Researcher: The target is an acyl carrier protein from Eisenbergiella: METVQEKVIHLIQKIGVEEEVKPEASLMDDLGLESLQIYTMLSDLEILFSIRIPEKVLMRVDTVQDMVNEIQKILGVS

The starting antibody Fv, numbered sequentially along each chain: VH: DVQLVESGGGLVQPGGSRKLSCAASGFTFSSYLMHWVRQAPEKGLEWVAYILPNIDLKYYADTVKGRFTISRDNPKNTLFLQMTSLRSEDTAMYYCARTLLFLGYPNRYMDVWGAGTTVTVSS VL: DIQLTQSPASLAVSLGQRVTISCRASESVNLEGDDLLQWYQQKPGQPPKLLIYAASNLESGVPARFSGSGSGTDFSLNIHPVEEDDIAMYFCQQSFKVPYTFGGGTKLEIK

Backbone model:
């Protein structure tokens, strides 16, 4: 059974990132994601978890772990 | 009419097993996070578990972890609670309830509850 | 785990009076500016019924004589004017994080 972190990493890896997606990796600086890819990632995460992710969340997200933490907050888990 | 109907309760001996069902109607079941909540006789409410709508993510209270399994069958609009290694302290009215997480942060509430089914664990 | 402490445990009031029920959380239940604190009413032999969500929002179909207030760790449910139909148990509940927890309940009676 996968955790929130494992499911998020799996989804990001499917975007076509060649590097191993690690929790500490920066979405833009390390994984090379562009703005359009990040908005597509958010939409895919909303569908995966059946949640709404406010756009303002992106102002707090730099790394994969930051995104995981935000989804855990939306789900009410930690 | 939005409705949740629990079934499968009854008398069971300590160490026994029981599977509860919750039948949903009148709404899009697969859009809702589903909960089990229990209430021991003349006591308060205790949240037991929830399960996400369409992904295999489940969370349990420590009091039931390892003994209870929450599951759902979306095509059949049914929520389940498989209980094993039952103890006298598991005696309670068991309710199912729904939450629509898609509405965002202020909307993490249980707006519809079933009428409950009673599990009694006694020698 | 977040502990919720309700007071009083029980009270009896005359019809038409104001009732205030208190709920205190052991840690803040505020997430992104929303206080994730609900109030439920439970009449004998019935499941809980949602009255108030996110501290102060009245659920559809609930009479306006119910209201909620508070923030962070300290919350109140107000009933004014109290009617005979309000004889019930009242529970606060936090949905800030699992395990979700409930207050111990407040029994309201009409004298």
């Amino acid at each position: 059974m996968e955790t929130v972190q494992e499911k998020v990493i799996h989804l990001i890896q499917k975007i076509g990132v060649e590097e191993e997606v690690k929790p500490e990796a920066s979405l833009m600086d390390d994984l090379g994601l562009e703005s359009l890819q990040i908005y597509t990632m958010l939409s895919d995460l909303e569908i995966l978890f059946s949640i709404r992710i406010p756009e303002k969340v992106l102002m707090r997200v730099d790394t994969v772990q930051d995104m995981v933490n935000e989804i855990q907050k939306i789900l009410g888990v930690s | 009419d939005v409705q949740l109907v629990e079934s499968g309760g009854g008398l069971v001996q300590p160490g026994g097993s029981r599977k509860l069902s919750c039948a949903a109607s009148g709404f899009t079941f697969s859009s809702y996070l589903m909960h089990w909540v229990r209430q021991a006789p003349e006591k308060g409410l205790e949240w037991v578990a929830y399960i996400l709508p369409n992904i295999d993510l489940k969370y349990y209270a420590d009091t039931v972890k390892g003994r209870f399994t929450i599951s759902r069958d979306n095509p059949k609009n049914t929520l389940f609670l498989q209980m094993t290694s039952l103890r006298s302290e598991d005696t309670a009215m068991y309710y199912c309830a729904r939450t629509l997480l898609f509405l965002g942060y202020p909307n993490r509430y249980m707006d519809v509850w079933g009428a409950g089914t009673t599990v009694t664990v006694s020698s | 785990d977040i502990q919720l402490t309700q007071s009083p445990a029980s009270l009896a009031v005359s019809l038409g009076q104001r009732v205030t029920i208190s709920c205190r959380a052991s840690e803040s239940v505020n997430l992104e500016g929303d206080d994730l604190l609900q109030w439920y009413q439970q009449k004998p032999g019935q499941p809980p019924k949602l009255l108030i969500y996110a501290a102060s929002n009245l659920e559809s179909g609930v009479p306006a004589r119910f209201s909620g207030s508070g923030s962070g760790t300290d919350f109140s449910l107000n009933i004014h004017p109290v009617e005979e139909d309000d004889i019930a148990m009242y529970f606060c509940q936090q949905s800030f994080k699992v395990p979700y927890t409930f207050g111990g309940g407040t029994k309201l009676e009409i004298k």

Modeller: Every structure and binding effect discussed here is inferred by computation, not measured.

Researcher: What does heavy K58Y/L103D do?

Modeller: Its predicted effect is negative. In CDR-H3, heavy L103 makes a backbone hydrogen bond to target R52, whereas the aspartate only rests against that arginine, with no salt bridge. Heavy Y58 and L57 pick up target M1, but L57 leaves T3. The lost hydrogen bond may be the cost, though the changes cannot be separated. The starting sequence remains the working design.

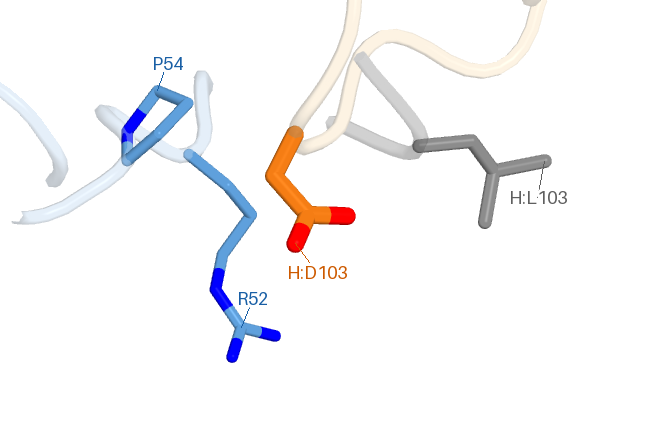
Heavy L103D near target R52 and P54, with the old side chain gray, the new one orange and the target's residues blue. The close-ups each come from a single predicted structure, whose polar contacts are dashed; the description keeps to bonds found in a majority of the models.

Researcher: And heavy L101V/F102L, both in CDR-H3?

Modeller: The predicted effect is strongly negative. Heavy L101 lies against target I51 and L75, and heavy F102 against I51 and R52. Both replacements are smaller and may leave this largely hydrophobic patch underfilled. That is only an inference, since the variant has no reliable binding pose.

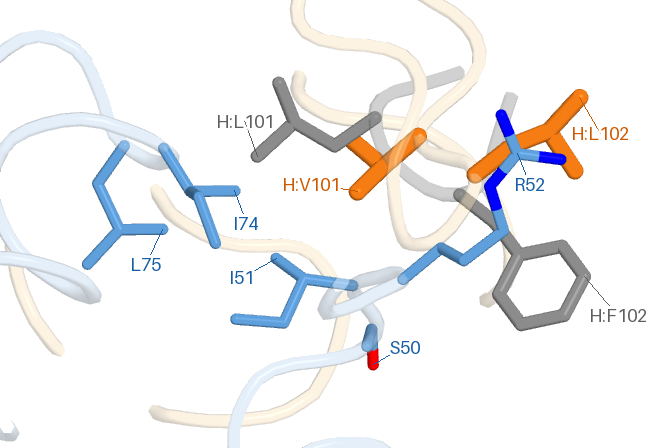
Heavy L101V/F102L laid onto the earlier pose, beside target I51, R52 and L75.

Researcher: How about heavy R108H with light V98A?

Modeller: That has a large negative predicted effect. Heavy R108 hydrogen-bonds to the backbone of target K73 and I74, which a shorter histidine may not reach. Light V98, in CDR-L3, shares a backbone hydrogen bond with target G76 and touches V77, and alanine offers less surface there. The variant cannot be placed with confidence.

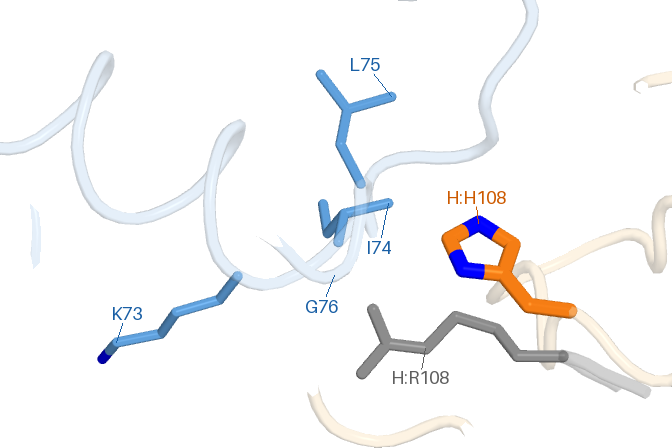
Heavy R108H beside target K73, I74, L75 and G76.

Researcher: What happens in CDR-H2 with heavy L52S/P53A?

Modeller: The effect is predicted to be sharply negative. Heavy L52 spans target F49 and L75, hydrophobic residues on helices, while heavy P53 meets target S50. Serine gives up that nonpolar bulk and alanine gives up proline's rigidity. Either could explain why no dependable pose emerges.

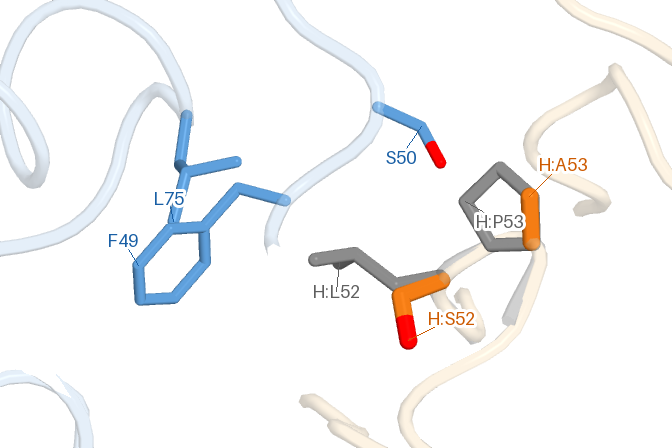
Heavy L52S/P53A laid onto the earlier pose, near target F49, S50 and L75.

Researcher: What about heavy L101I/Y105E/R108N?

Modeller: Here the predicted effect is heavily negative, and the pose is uncertain. Isoleucine alters the shape that heavy L101 presents to target I51 and L75. Glutamate puts a charge where heavy Y105 covers hydrophobic target I74, and asparagine is probably too short for heavy R108's backbone bonds. No one change can be singled out.

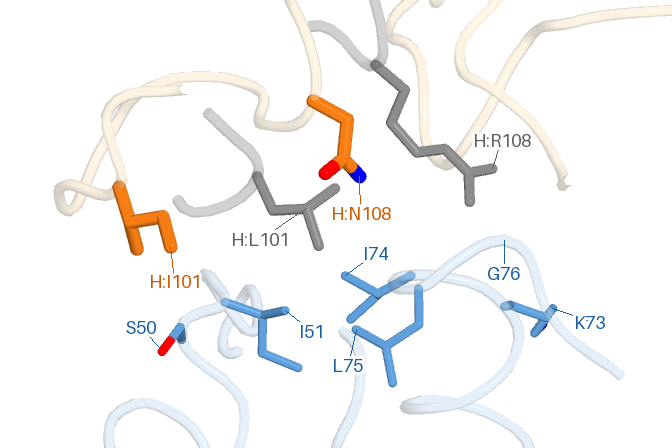
Heavy R108N and L101I near target I51, K73, I74 and L75.

Researcher: And heavy Y50L/L52V with light E32L?

Modeller: A strongly negative effect is predicted. Heavy Y50 hydrogen-bonds to the backbone of target L75, and light E32, in CDR-L1, forms a salt bridge with target R60. A leucine side chain can do neither, and valine shortens heavy L52's reach toward target F49 and L75. No trustworthy pose shows which loss matters most.

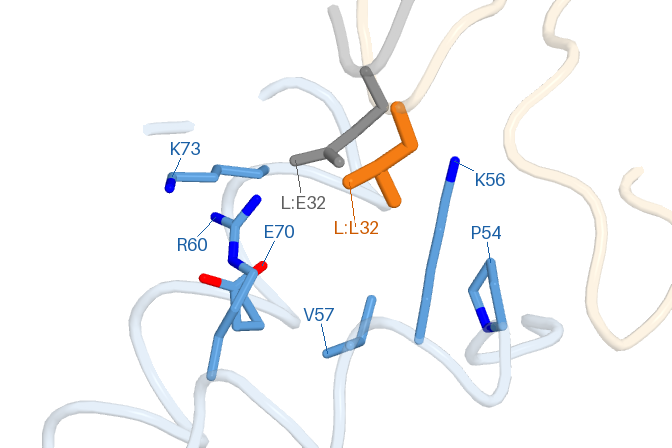
Light E32L among target K56, R60, E70 and K73.

Researcher: What comes of heavy Y105I with light E32D?

Modeller: The predicted effect is positive, and this becomes the working design. Heavy I105 keeps the contact with target I74 using a compact, wholly nonpolar side chain. Light D32 retains the salt bridge to target R60 and, in this model, no longer sits close to the like charge of target E70. Reduced repulsion may help, although either change could be responsible.

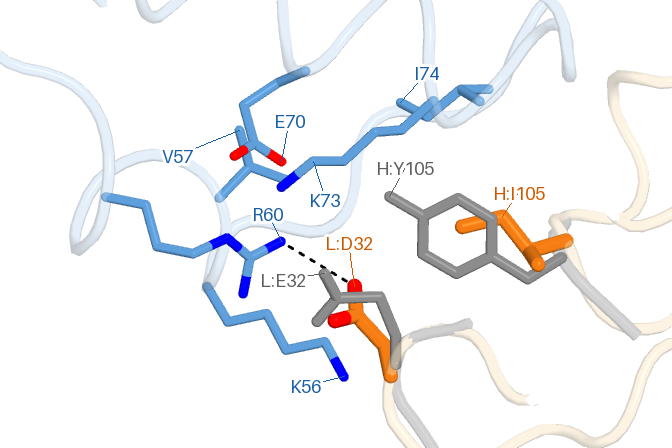
Light E32D and heavy Y105I near target R60, E70 and I74.

Researcher: On that background, what does heavy S31D/I55V/P106E do?

Modeller: It has a positive predicted effect, so all three changes carry forward. Heavy V55 meets target K7, L48 and F49 just as isoleucine does. Heavy D31, in CDR-H1, makes no lasting contact, while heavy E106 grazes target R52, perhaps with some electrostatic benefit. Nearby, heavy F102 gains contact and a backbone hydrogen bond with target S50, and heavy L101 rests on L75. CDR-H3 may simply be better seated. Light D32 is modelled near target E70 again, now also touching K56.

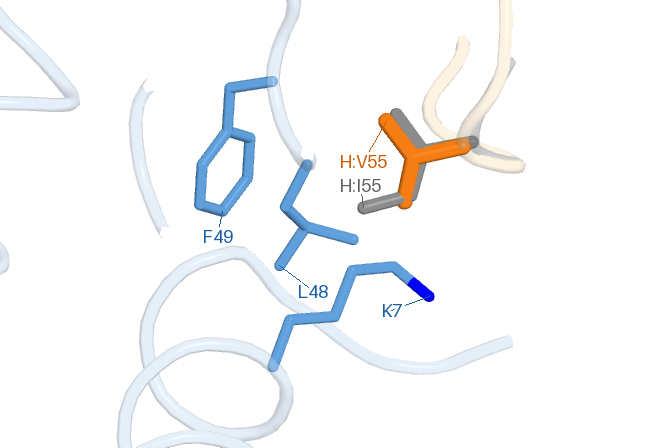
Heavy I55V beside target K7, L48 and F49.

Researcher: How does heavy V55Y with light D32Q fare?

Modeller: Its predicted effect is markedly negative, with no credible pose. The site at target K7, L48 and F49 accepts valine or isoleucine, but tyrosine may be too bulky. Glutamine at light 32 also removes the charge that pairs with target R60.

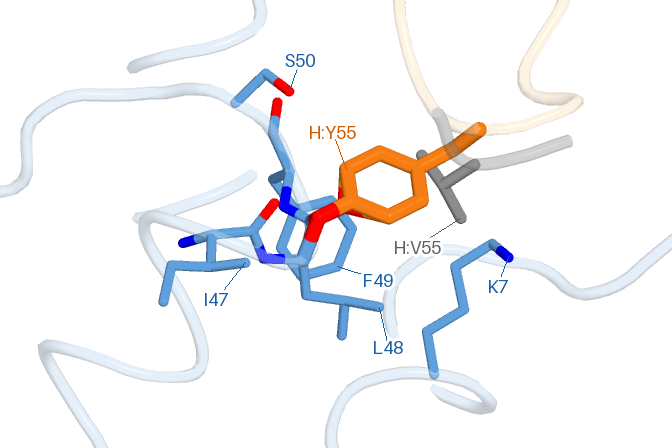
Heavy V55Y near target K7, L48 and F49.

Researcher: And heavy L52F/L57I with light L31Y?

Modeller: For that variant the predicted effect is large and negative. Heavy F52 still reaches target F49 and L75. Heavy I57 keeps target K7 and F49 but loses T3 and V4. Light L31 touches target K73, and tyrosine adds I74 plus hydrogen bonds to R60 and E70. Meanwhile heavy V55 slips off target F49 and heavy L101 off L75. The new polar contacts apparently do not make up for the disturbed hydrophobic fit.

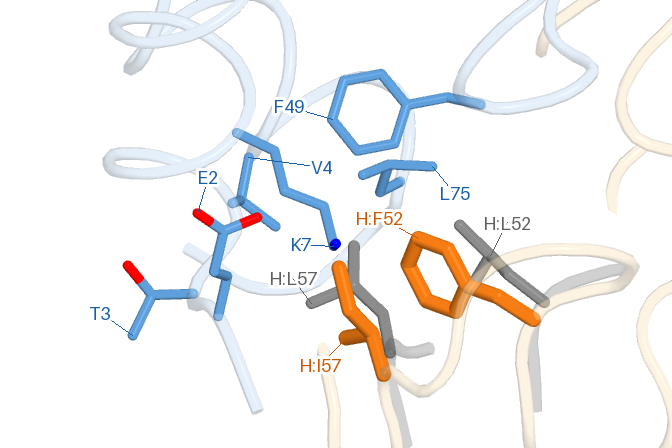
Heavy L57I and L52F near target T3, V4, K7, F49 and L75.

Researcher: What about heavy N54H with light Y100H?

Modeller: The predicted effect comes out negative. Heavy 54 only brushes target S50 with either side chain. Light Y100 skims target L75, whereas histidine hydrogen-bonds to the backbone of G76. However, heavy L52 loses target F49 and heavy L101 loses L75, so once more a new hydrogen bond may come at the expense of nonpolar contact.

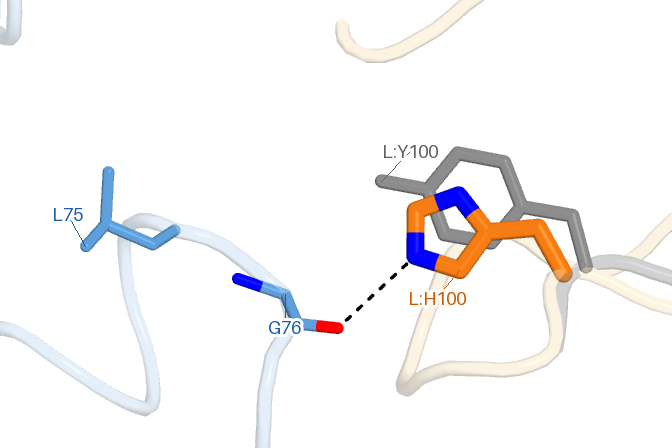
Light Y100H beside target L75 and G76.

Researcher: What follows from heavy P53F/I105L/R108E?

Modeller: A strongly negative predicted effect, and no settled pose. Phenylalanine puts a large ring where heavy P53 meets target S50, and leucine reshapes the contact with target I74. Glutamate at heavy 108 cannot donate hydrogen bonds to the backbone of target K73 and I74, a plausible cause, though not an isolated one.

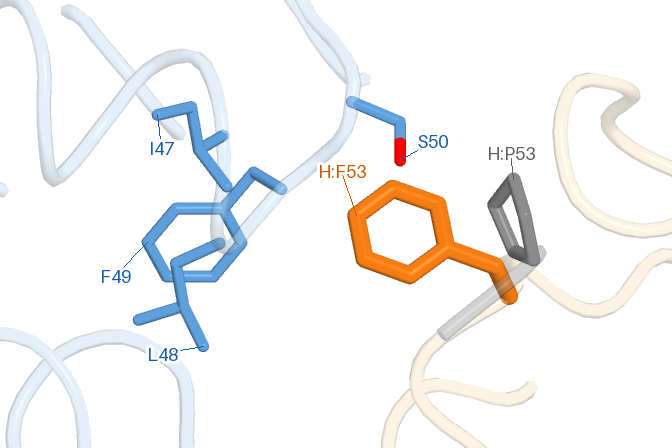
Heavy P53F laid onto the earlier pose, near target L48, F49 and S50.

Researcher: And heavy D56Y/Y59F, in CDR-H2?

Modeller: The predicted effect is sharply negative. Heavy D56 touches target M1, and the tyrosine finds no steady partner. Heavy F59 still lies against target V77 without the hydroxyl. Elsewhere heavy V55 loses target F49, and light D32 moves away from K56 and E70. These modest shifts do not explain so large a drop.

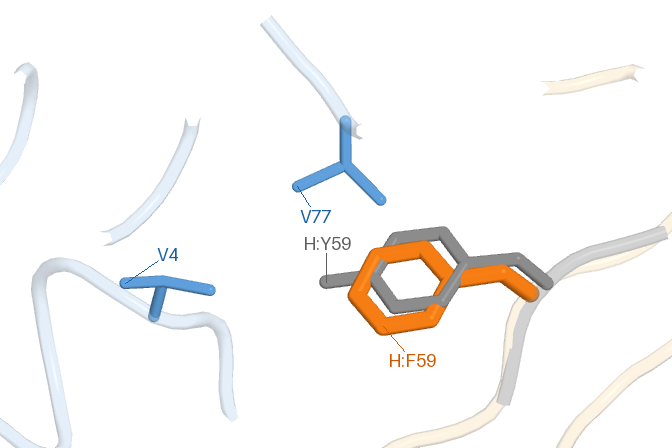
Heavy Y59F near target V4 and V77.

Researcher: What does heavy Y50R/R108L give?

Modeller: It gives a large negative predicted effect. Heavy Y50 and R108 both hydrogen-bond to the target backbone along K73 to L75, at the end of a helix. Leucine's side chain cannot do that, and arginine at heavy 50 has a different geometry from tyrosine. Losing those anchors may be why the pose becomes unreliable.

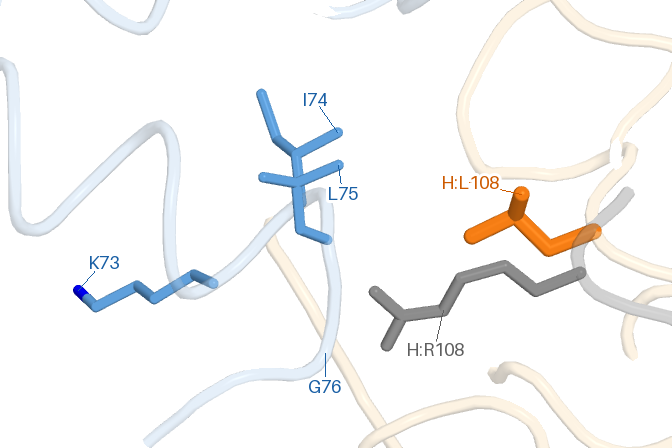
Heavy R108L beside target K73, I74, L75 and G76.

Researcher: How about heavy F102H with light D32V?

Modeller: The effect is predicted to be strongly negative, and the complex is poorly defined. Histidine is smaller and more polar than heavy F102, which lies on target S50 and I51. Valine at light 32 cannot form the salt bridge with target R60. Every variant lacking an acid there fares badly, though each carries other changes too.

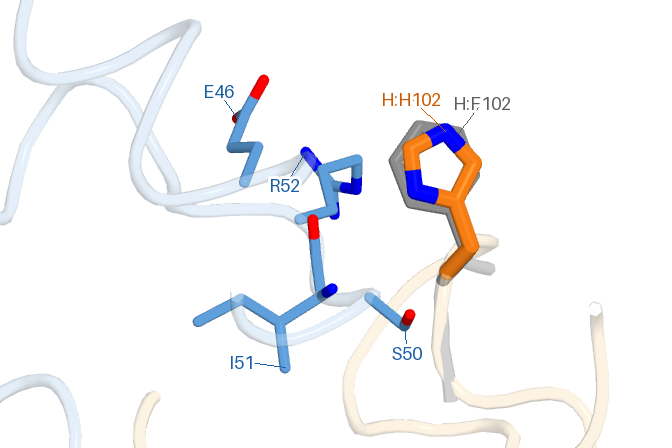
Heavy F102H near target E46, S50, I51 and R52.

Researcher: And heavy F102R with light Y100F?

Modeller: The predicted effect is positive, and both changes join the working design. Heavy R102 keeps the backbone hydrogen bond with target S50 but gives up the ring's contacts with S50 and I51, so an aromatic residue appears unnecessary. Light F100 lightly touches target L75 and now G76, while heavy V55 loses F49. The contacts do not account for the gain, and arginine shows no salt bridge.

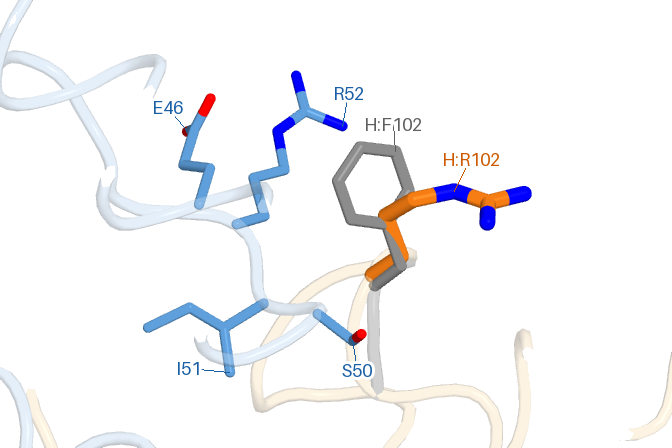
Heavy F102R near target E46, S50, I51 and R52.

Researcher: What does heavy N107K/Y109I do?

Modeller: Its predicted effect is essentially neutral, so the working design stays as it is. Neither CDR-H3 position holds the target before or after. Heavy R102 trades its backbone bond to target S50 for contact with I51, and heavy L101 loses L75, with little net consequence.

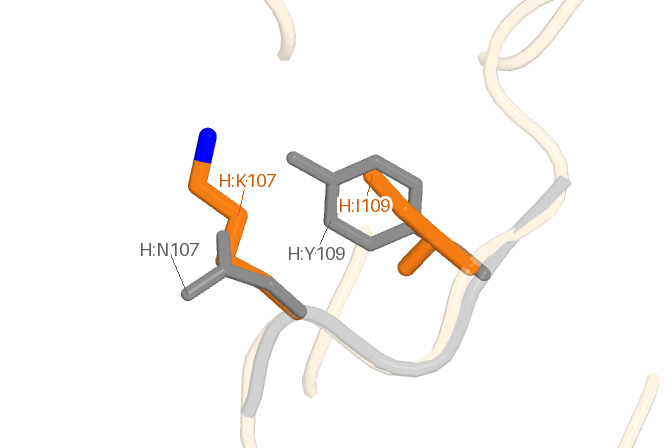
Heavy N107K/Y109I, with no target residue close enough to be drawn.

Researcher: Which design comes out best overall?

Modeller: The one carrying heavy S31D/I55V/F102R/Y105I/P106E and light E32D/Y100F. Its predicted effect relative to the start is strongly positive, and its interface is modelled with confidence.

Its sequence: VH: DVQLVESGGGLVQPGGSRKLSCAASGFTFSDYLMHWVRQAPEKGLEWVAYILPNVDLKYYADTVKGRFTISRDNPKNTLFLQMTSLRSEDTAMYYCARTLLRLGIENRYMDVWGAGTTVTVSS VL: DIQLTQSPASLAVSLGQRVTISCRASESVNLDGDDLLQWYQQKPGQPPKLLIYAASNLESGVPARFSGSGSGTDFSLNIHPVEEDDIAMYFCQQSFKVPFTFGGGTKLEIK

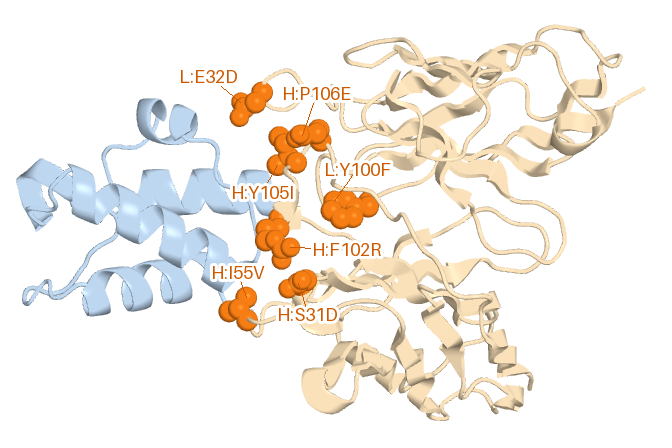
The whole final complex, with the target pale blue, the binder pale orange and the side chains that differ from the start as orange spheres.

Researcher: So what does this target want from a binder?

Modeller: The predictions favor a closely fitted nonpolar centre. Heavy L52 and L101 cover target F49, I51 and L75, heavy V55 and L57 meet the helical surface around K7, L48 and F49, and heavy I105 covers I74. Medium-sized aliphatic side chains suit these places, with heavy P53 beside target S50 and heavy Y59 and light V98 against V77.

Around that centre, they favor hydrogen bonds to the target's backbone: from the side chains of heavy Y50 and R108 to K73 through L75, and from the backbones of heavy R102 and light V98 to S50 and G76. They also favor an acid at light 32, facing target R60.

They argue against shrinking or enlarging heavy L52, putting a bulky ring at heavy 53 or 55, replacing heavy Y50 or R108, neutralizing light 32, or gaining peripheral hydrogen bonds at the cost of hydrophobic fit. Because every variant combines changes, these preferences for individual positions remain inferences.